Designing a minibinder against a TIGR01244 family sulfur transferase

Target sequence: MNIKKLSDDVSVSPQINIEDCTEILKMGFKSIICNRPDGECETQPSFSSINEQAHELGILTYYLPVISGAITEENKQEFEFALSKLPKPILAYCRTGTRSGILYSMVSANSEGERL

Starting binder sequence: QEERERYRRRARRVKREFERILERILDPRDAREVKELIERQFEQLLEFNFEDPDDEFALWDLFTYILRQYLRRKRRR

The two are predicted to dock like this:
């Protein structure tokens, strides 16, 4: 799996598969956020199938789909809220990991902008 | 390596395009400040893969978000 660590609490990755959930647990992740809408690709595992396996392993999941070119402030607010409530560490994924990373950057930029 | 550098060039192209727009729609002081805010976030982003147009659109979303937050704070001051 190609995971990029953004902070002590948050990492991102490309699309995960159902069979990846065991490794995700072994790596210590407590939660998974899905930022990829179901149905982007025919071979894409559905969120519900990922959730079923994660649930069996005790990993919490959260479905927060976003669309590149249409990522809104509301999406950022919901992501920020999820990061504050879900048990850490958290793995967020989409197709390439980029949308999840962008959401995290929006959260970080808000904090930096307020201080300046 | 070569693939990662191609992704970086793509990301830098999007940033330059957005900054060019800032220069057209904002006065120079505001454009400079928004560019600085973008730059703070941009170095982290170069670690991501920008494999296709969707990744470019997501970058555009981030830059637009940064601009909007800047303008909201300026109005509140």
């Amino acid at each position: 799996m190609n995971i990029k660590k953004l902070s002590d609490d948050v990492s991102v990755s490309p699309q995960i598969n159902i069979e990846d959930c065991t490794e995700i647990l072994k790596m210590g992740f407590k939660s998974i956020i899905c930022n990829r809408p179901d149905g982007e690709c025919e071979t894409q595992p559905s969120f519900s199938s990922i959730n079923e396996q994660a649930h069996e392993l005790g990993i919490l999941t959260y479905y927060l789909p976003v669309i590149s070119g249409a990522i809104t402030e509301e999406n950022k607010q919901e992501f920020e809220f999820a990061l504050s409530k879900l048990p850490k560490p958290i793995l967020a994924y989409c197709r390439t990991g980029t949308r999840s990373g962008i959401l995290y950057s929006m959260v970080s930029a808000n904090s930096e902008g307020e201080r300046l | 390596q070569e693939e990662r550098e191609r992704y970086r060039r793509r990301a830098r192209r999007v940033k330059r395009e957005f900054e060019r727009i800032l220069e057209r729609i904002l006065d120079p002081r505001d454009a400079r400040e928004v560019k600085e805010l973008i730059e703070r976030q941009f170095e982290q982003l170069l670690e991501f893969n920008f494999e296709d147009p969707d990744d470019e659109f997501a970058l555009w979303d981030l830059f637009t978000y940064i601009l909007r937050q800047y303008l909201r704070r300026k109005r509140r001051r």

All structures here are computed, so every effect on binding is a prediction rather than a measurement.

1. F57A/D61F/Y65F alters the binder's third helix. Phe57 rests against target Ser68, Asp61 hydrogen-bonds to the backbone of target Gly69, Ala70 and Ile71, and Tyr65 lies against target Glu73, Lys76 and Met106. The result is a much poorer predicted binder than the starting design, with no reliable placement on the target. Phenylalanine cannot make the aspartate's hydrogen bonds, a plausible cause, although the replacements are not tested separately.

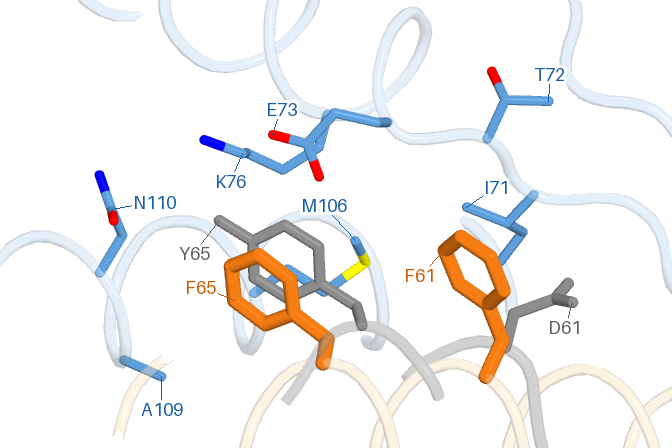
D61F/Y65F near target Ile71, Glu73 and Met106, with old side chains gray, new ones orange and target residues blue. In every panel, a dashed line is a polar contact in that particular model; the text counts only contacts that most of the models share.

2. L59Y/Y65F enlarges Leu59, which only grazes target Ile102, and removes the hydroxyl from Tyr65 beside target Glu73. This design is a poorer predicted binder than the start. Tyr59 now presses against Ile102, while Phe65 keeps target Lys76 and Met106 but loses Glu73. The hydroxyl may suit that charged neighbor, or the larger residue at 59 may fit awkwardly.

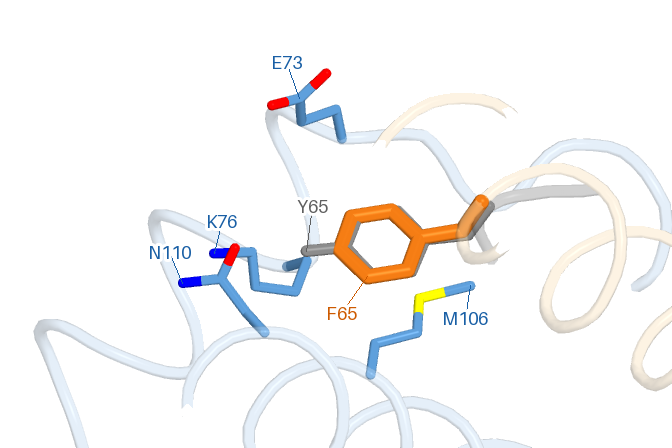
Y65F beside target Glu73, Lys76 and Met106.

3. F50L/D55S shrinks two binder residues that lean on target Thr98; Asp55 also hydrogen-bonds to target Thr96. Compared with the start, this is a much poorer predicted binder. Both new side chains hardly reach Thr98, and although binder Asp52 picks up a bond to Thr96, it apparently cannot make up for the looser fit against this loop.

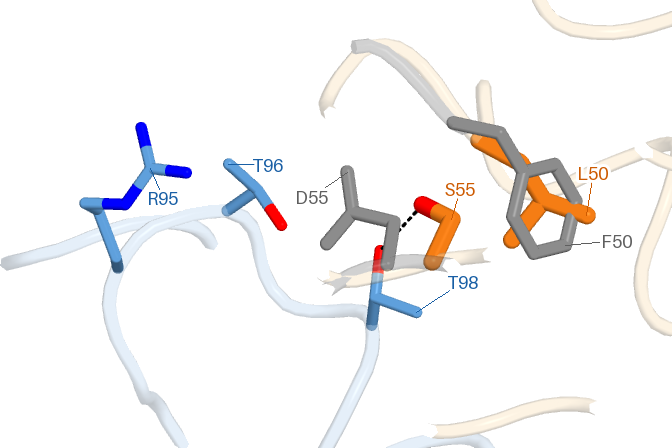
F50L/D55S with target Arg95, Thr96 and Thr98.

4. D54L/R72K replaces Asp54, whose backbone hydrogen-bonds to target Ser68, and Arg72, which forms a salt bridge with target Glu73. A poorer predicted binder than the start results. Lys72 preserves the salt bridge, whereas Leu54 only brushes Ser68. Because the lost bond involves the binder's backbone, leucine may act indirectly, by shifting the beginning of the helix.

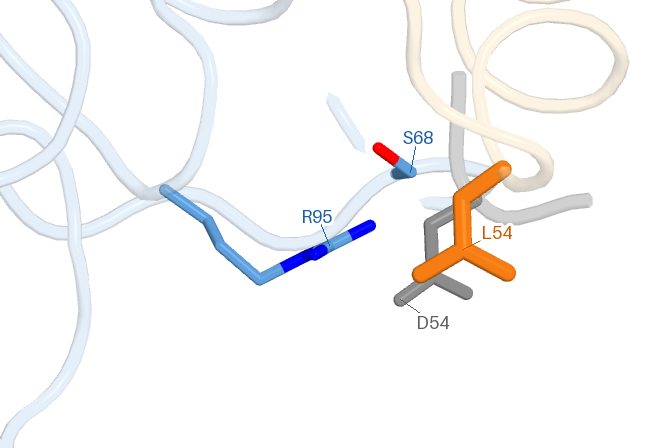
D54L near target Ser68 and Arg95.

5. D55Y/F57N/R73Q changes Asp55 at target Thr96 and Thr98, Phe57 at target Ser68, and Arg73 at target Gly113 and Glu114. The design is a far poorer predicted binder than the start, and its bound position is uncertain. A bulky tyrosine may not fit where aspartate bonds to Thr96, though the other replacements could contribute.

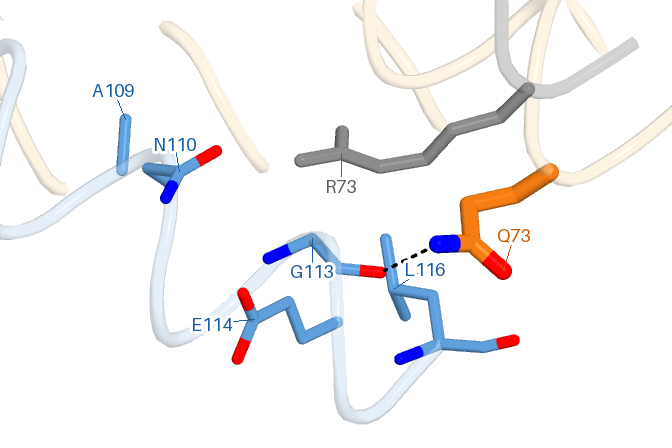
R73Q beside target Gly113, Glu114 and Leu116.

6. L62P/R72E acts on Leu62, nestled among target Ile102, Ser105 and Met106, and on Arg72, the partner of target Glu73. It yields a much poorer predicted binder than the start, without a convincing complex. Either replacement could be responsible: proline tends to break a helix, and glutamate would face a like charge.

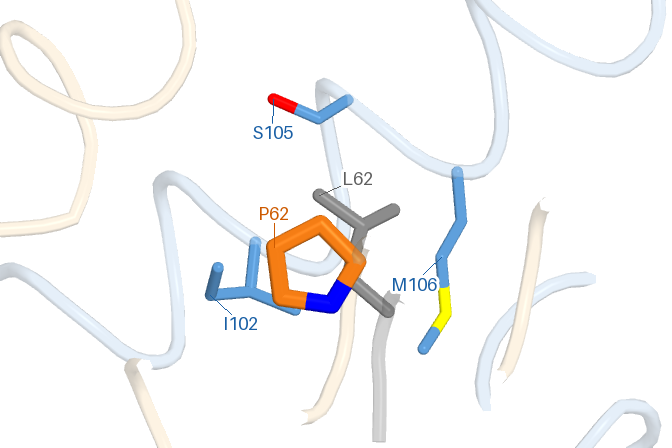
L62P laid onto the earlier design's pose, with target Ile102, Ser105 and Met106.

7. Q41E/L45W lies in the binder's second helix, where Gln41 touches target Ala109 and Leu45 touches target Ile102. This is a poorer predicted binder, and the start remains the best design so far. Trp45 spreads over target Thr98, Gly101 and Ile102, but Glu41 makes little contact. Binder Phe48 also loses Gly101, and binder Gln69 its hydrogen bond to target Glu73, so the large ring may displace useful contacts.

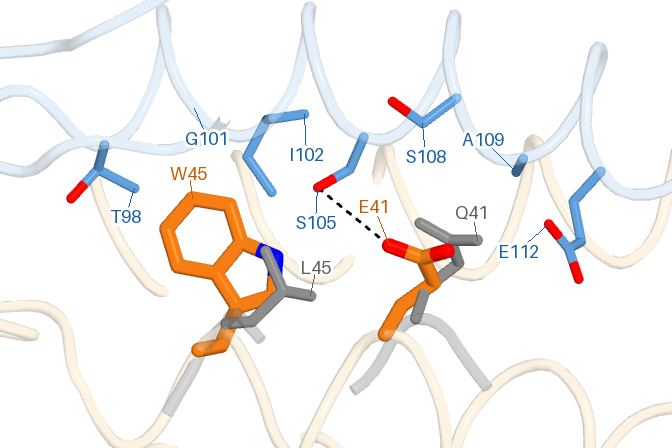
Q41E/L45W with target Thr98, Gly101, Ile102 and Ala109.

8. D61L/R73Y replaces Asp61, bonded to the target backbone from Gly69 to Ile71, and Arg73, which lies against target Gly113 and Glu114. Relative to the start it is a much poorer predicted binder, and no dependable binding mode emerges. Leucine resembles aspartate in shape but its side chain accepts no hydrogen bonds, which suggests that polarity matters at 61.

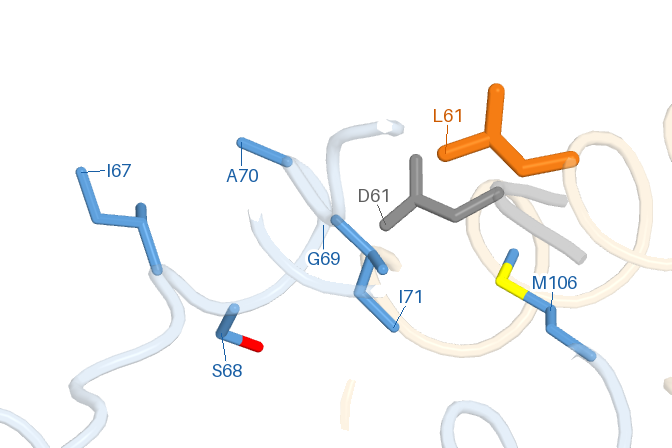
D61L beside target Gly69, Ala70 and Ile71.

9. L45P/D61P/L62Y changes two leucines that contact target Ile102, along with the aspartate that holds the target's Gly69 loop. The outcome is a far poorer predicted binder than the start, with no trustworthy contacts to inspect. Prolines probably distort both helices, so little can be concluded about tyrosine at 62.

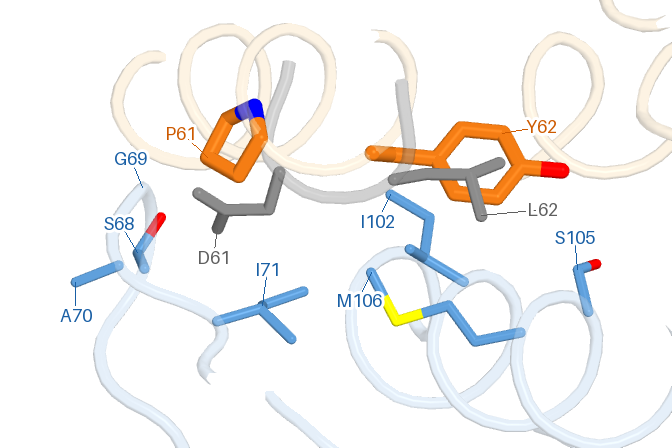
D61P/L62Y near target Gly69, Ile71, Ile102 and Met106.

10. Q44L/F48L replaces Gln44, which has no consistent target contact, and Phe48, which touches target Lys4, Leu6 and Gly101. This design is a better predicted binder than the start, and both replacements are carried forward. Leu44 reaches target Leu6, Tyr104 and Ser105, while Leu48 retains Gly101. Binder Gln41 and Ala58 gain contact with target Ser105 and Ile102, respectively. The leucines may cover this largely nonpolar patch more comfortably than the phenylalanine does, but neither can be credited alone.

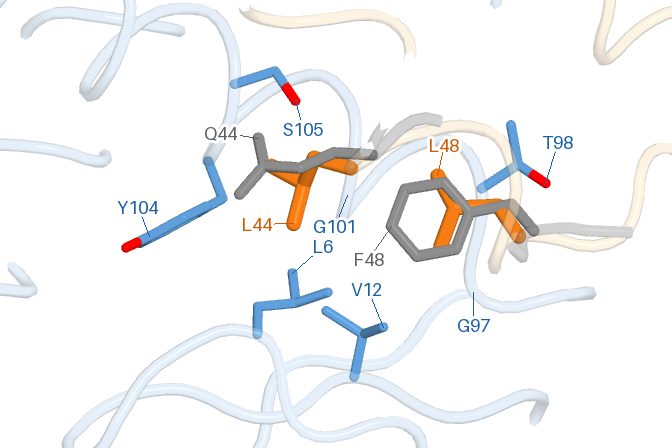
Q44L/F48L with target Leu6, Gly101, Tyr104 and Ser105.

11. Q41R/D54E/R77Q changes Gln41, now against target Ser105, Ser108 and Ala109, plus Asp54 and Arg77, which skim target Ser68 and Leu116, respectively. A much better predicted binder than design 10, it becomes the best design so far, and all three replacements are kept. Arg41 hydrogen-bonds to the backbone of target Ser105, Ser108 and Glu114 and lies against Asn110 and Leu116. Binder Arg40 gains a salt bridge with Glu114, the backbone of Glu54 bonds to Ser68, and Gln77 makes no lasting contact. Arginine suits the exposed carbonyl oxygens at the end of a target helix, which may explain much of the gain, although its effect is not isolated.

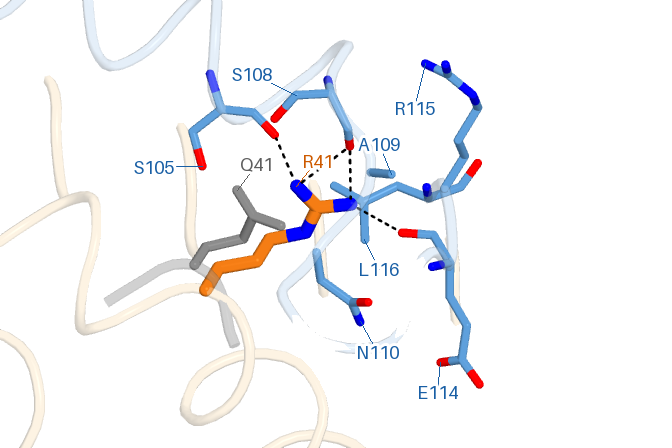
Q41R among target Ser105, Ser108, Asn110 and Glu114.

12. N49R/D61F/Y65F replaces Asn49, which hydrogen-bonds with target Lys4, Thr96 and Thr98, together with Asp61 at the target's Gly69 loop and Tyr65, whose contacts now include target Leu116. Against design 11, it is a much poorer predicted binder and cannot be placed with confidence. The added contacts on the second helix apparently do not compensate for changing these polar side chains.

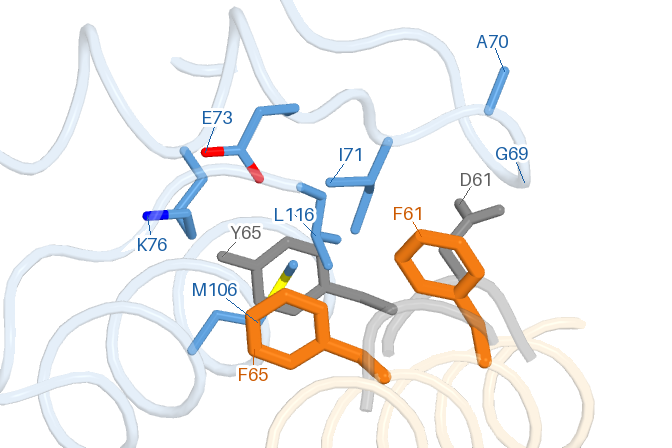
D61F/Y65F near target Gly69, Ile71, Glu73 and Leu116.

13. R41Q/A58D returns Arg41, bonded to the backbone of target Ser105, Ser108 and Glu114, to glutamine, and puts a charge in place of Ala58 beside target Ser68. This gives a much poorer predicted binder than design 11. Gln41 bonds only to Ser105, and binder Arg40 loses its salt bridge. Asp58 gains hydrogen bonds to target Ser68 and Gly69. The result fits an important role for Arg41, though burying a charge at 58 may also be costly.

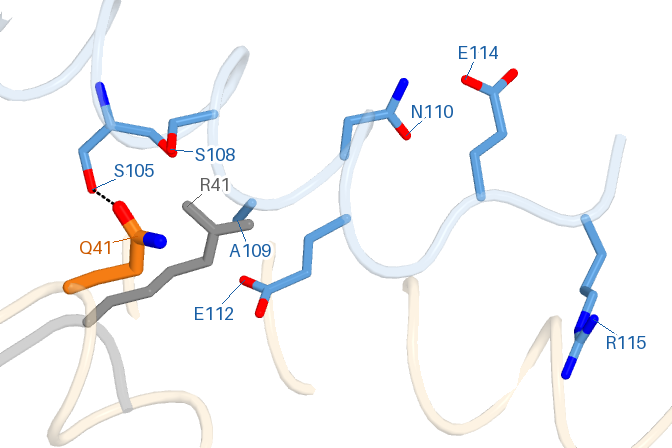
R41Q with target Ser105, Ala109 and Glu114.

14. A58D/D61F introduces aspartate at Ala58, next to target Ser68, and removes the one that bonds to the target's Gly69 loop. The design is a far poorer predicted binder than design 11. Asp58 takes over the backbone bonds to target Gly69, Ala70 and Ile71, and Phe61 meets target Ile71, Thr72 and Met106. However, the binder shifts, and its Arg40 leaves target Asn110 and Glu112. Holding the loop from one helical turn earlier seems to pull other contacts out of register.

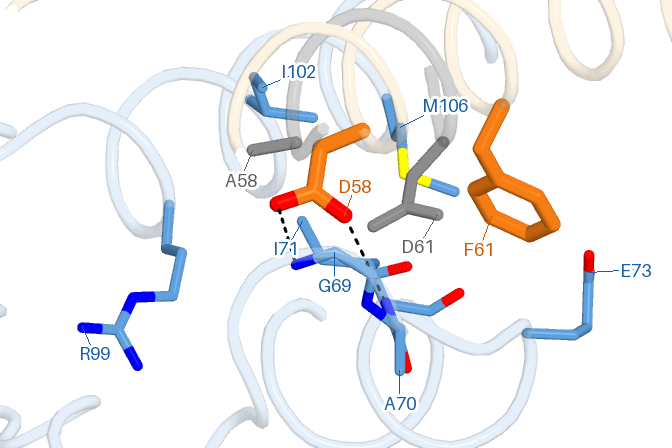
A58D/D61F beside target Gly69, Ala70, Ile71 and Met106.

15. D61F/Y65F puts phenylalanine in place of Asp61, at the target's Gly69 loop, and Tyr65, against target Glu73, Lys76, Met106 and Leu116. It is a much poorer predicted binder than design 11, with no well-defined position on the target. This pair is therefore damaging even without the N49R of design 12, probably through the loss of the aspartate's hydrogen bonds.

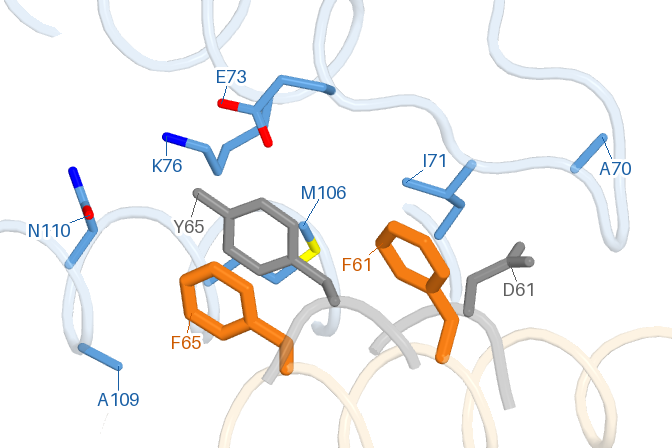
D61F/Y65F with target Ala70, Ile71, Lys76 and Met106.

16. N49R/A58D/D61F changes Asn49 at target Lys4, Thr96 and Thr98, Ala58 at target Ser68, and Asp61 at the target's Gly69 loop. The combination makes a much poorer predicted binder than design 11. Arg49 bonds through its backbone to Thr96 and Thr98 but loses Lys4. As in design 14, Asp58 captures the loop while the binder moves and Arg40 loses contacts, again suggesting that the aspartate's location matters.

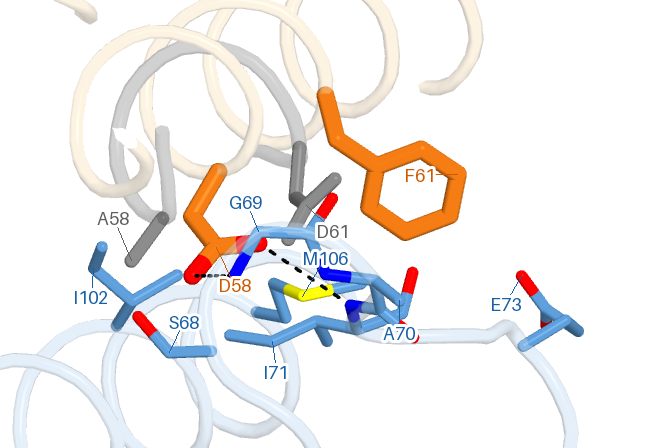
A58D/D61F near target Ser68, Gly69, Ala70 and Ile71.

17. L44K/D55E/A58E replaces Leu44, against target Leu6 and Tyr104; Asp55, which pairs with target Arg95 and hydrogen-bonds to Thr96; and Ala58, beside target Ser68. The result is a far poorer predicted binder than design 11, and the modeled complex is unreliable. Lysine may be ill suited to the nonpolar patch, and the longer glutamates may crowd the target's loops, but these causes cannot be separated.

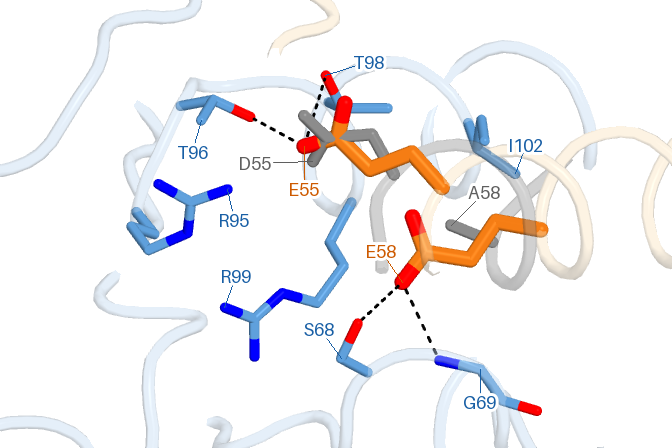
D55E/A58E with target Ser68, Arg95, Thr96 and Thr98.

Design 11 is the best overall, a much better predicted binder than the start, and carries Q41R/Q44L/F48L/D54E/R77Q.

Final binder sequence: QEERERYRRRARRVKREFERILERILDPRDAREVKELIERRFELLLELNFEDPEDEFALWDLFTYILRQYLRRKRRQ

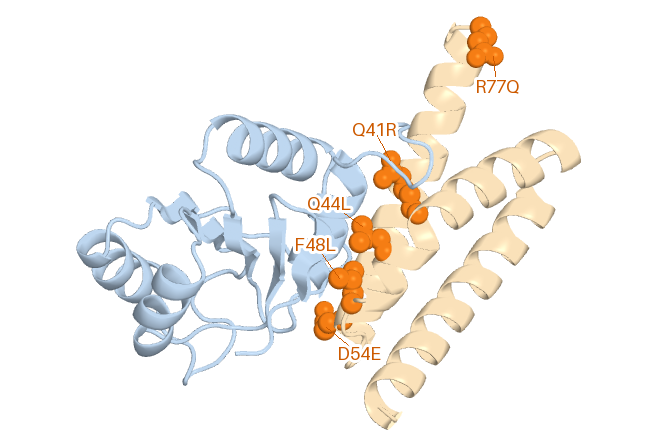
The final complex, with the target pale blue, the binder pale orange and side chains that differ from the start as orange spheres.

The predictions favor a binder that grips exposed target backbone with charged side chains: Asp61 at the loop from Gly69 to Ile71, and Arg41 at Ser105, Ser108 and Glu114, supported by binder Arg40. They also favor leucines at binder positions 44, 48 and 62, covering target Leu6, Gly101, Ile102, Tyr104 and Met106. Binder Asn49, Phe50 and Asp55 supply hydrogen bonds, aromatic packing and a negative charge to the target segment from Arg95 to Thr98, while binder Tyr65 and a positive residue at 72 meet target Glu73.

Because replacements always come in groups, these individual preferences are inferences. With that caution, the predictions argue against nonpolar residues at binder position 61, acidic residues at 58, smaller or larger substitutes for Asp55, a charge at 44, and prolines in the contacting helices.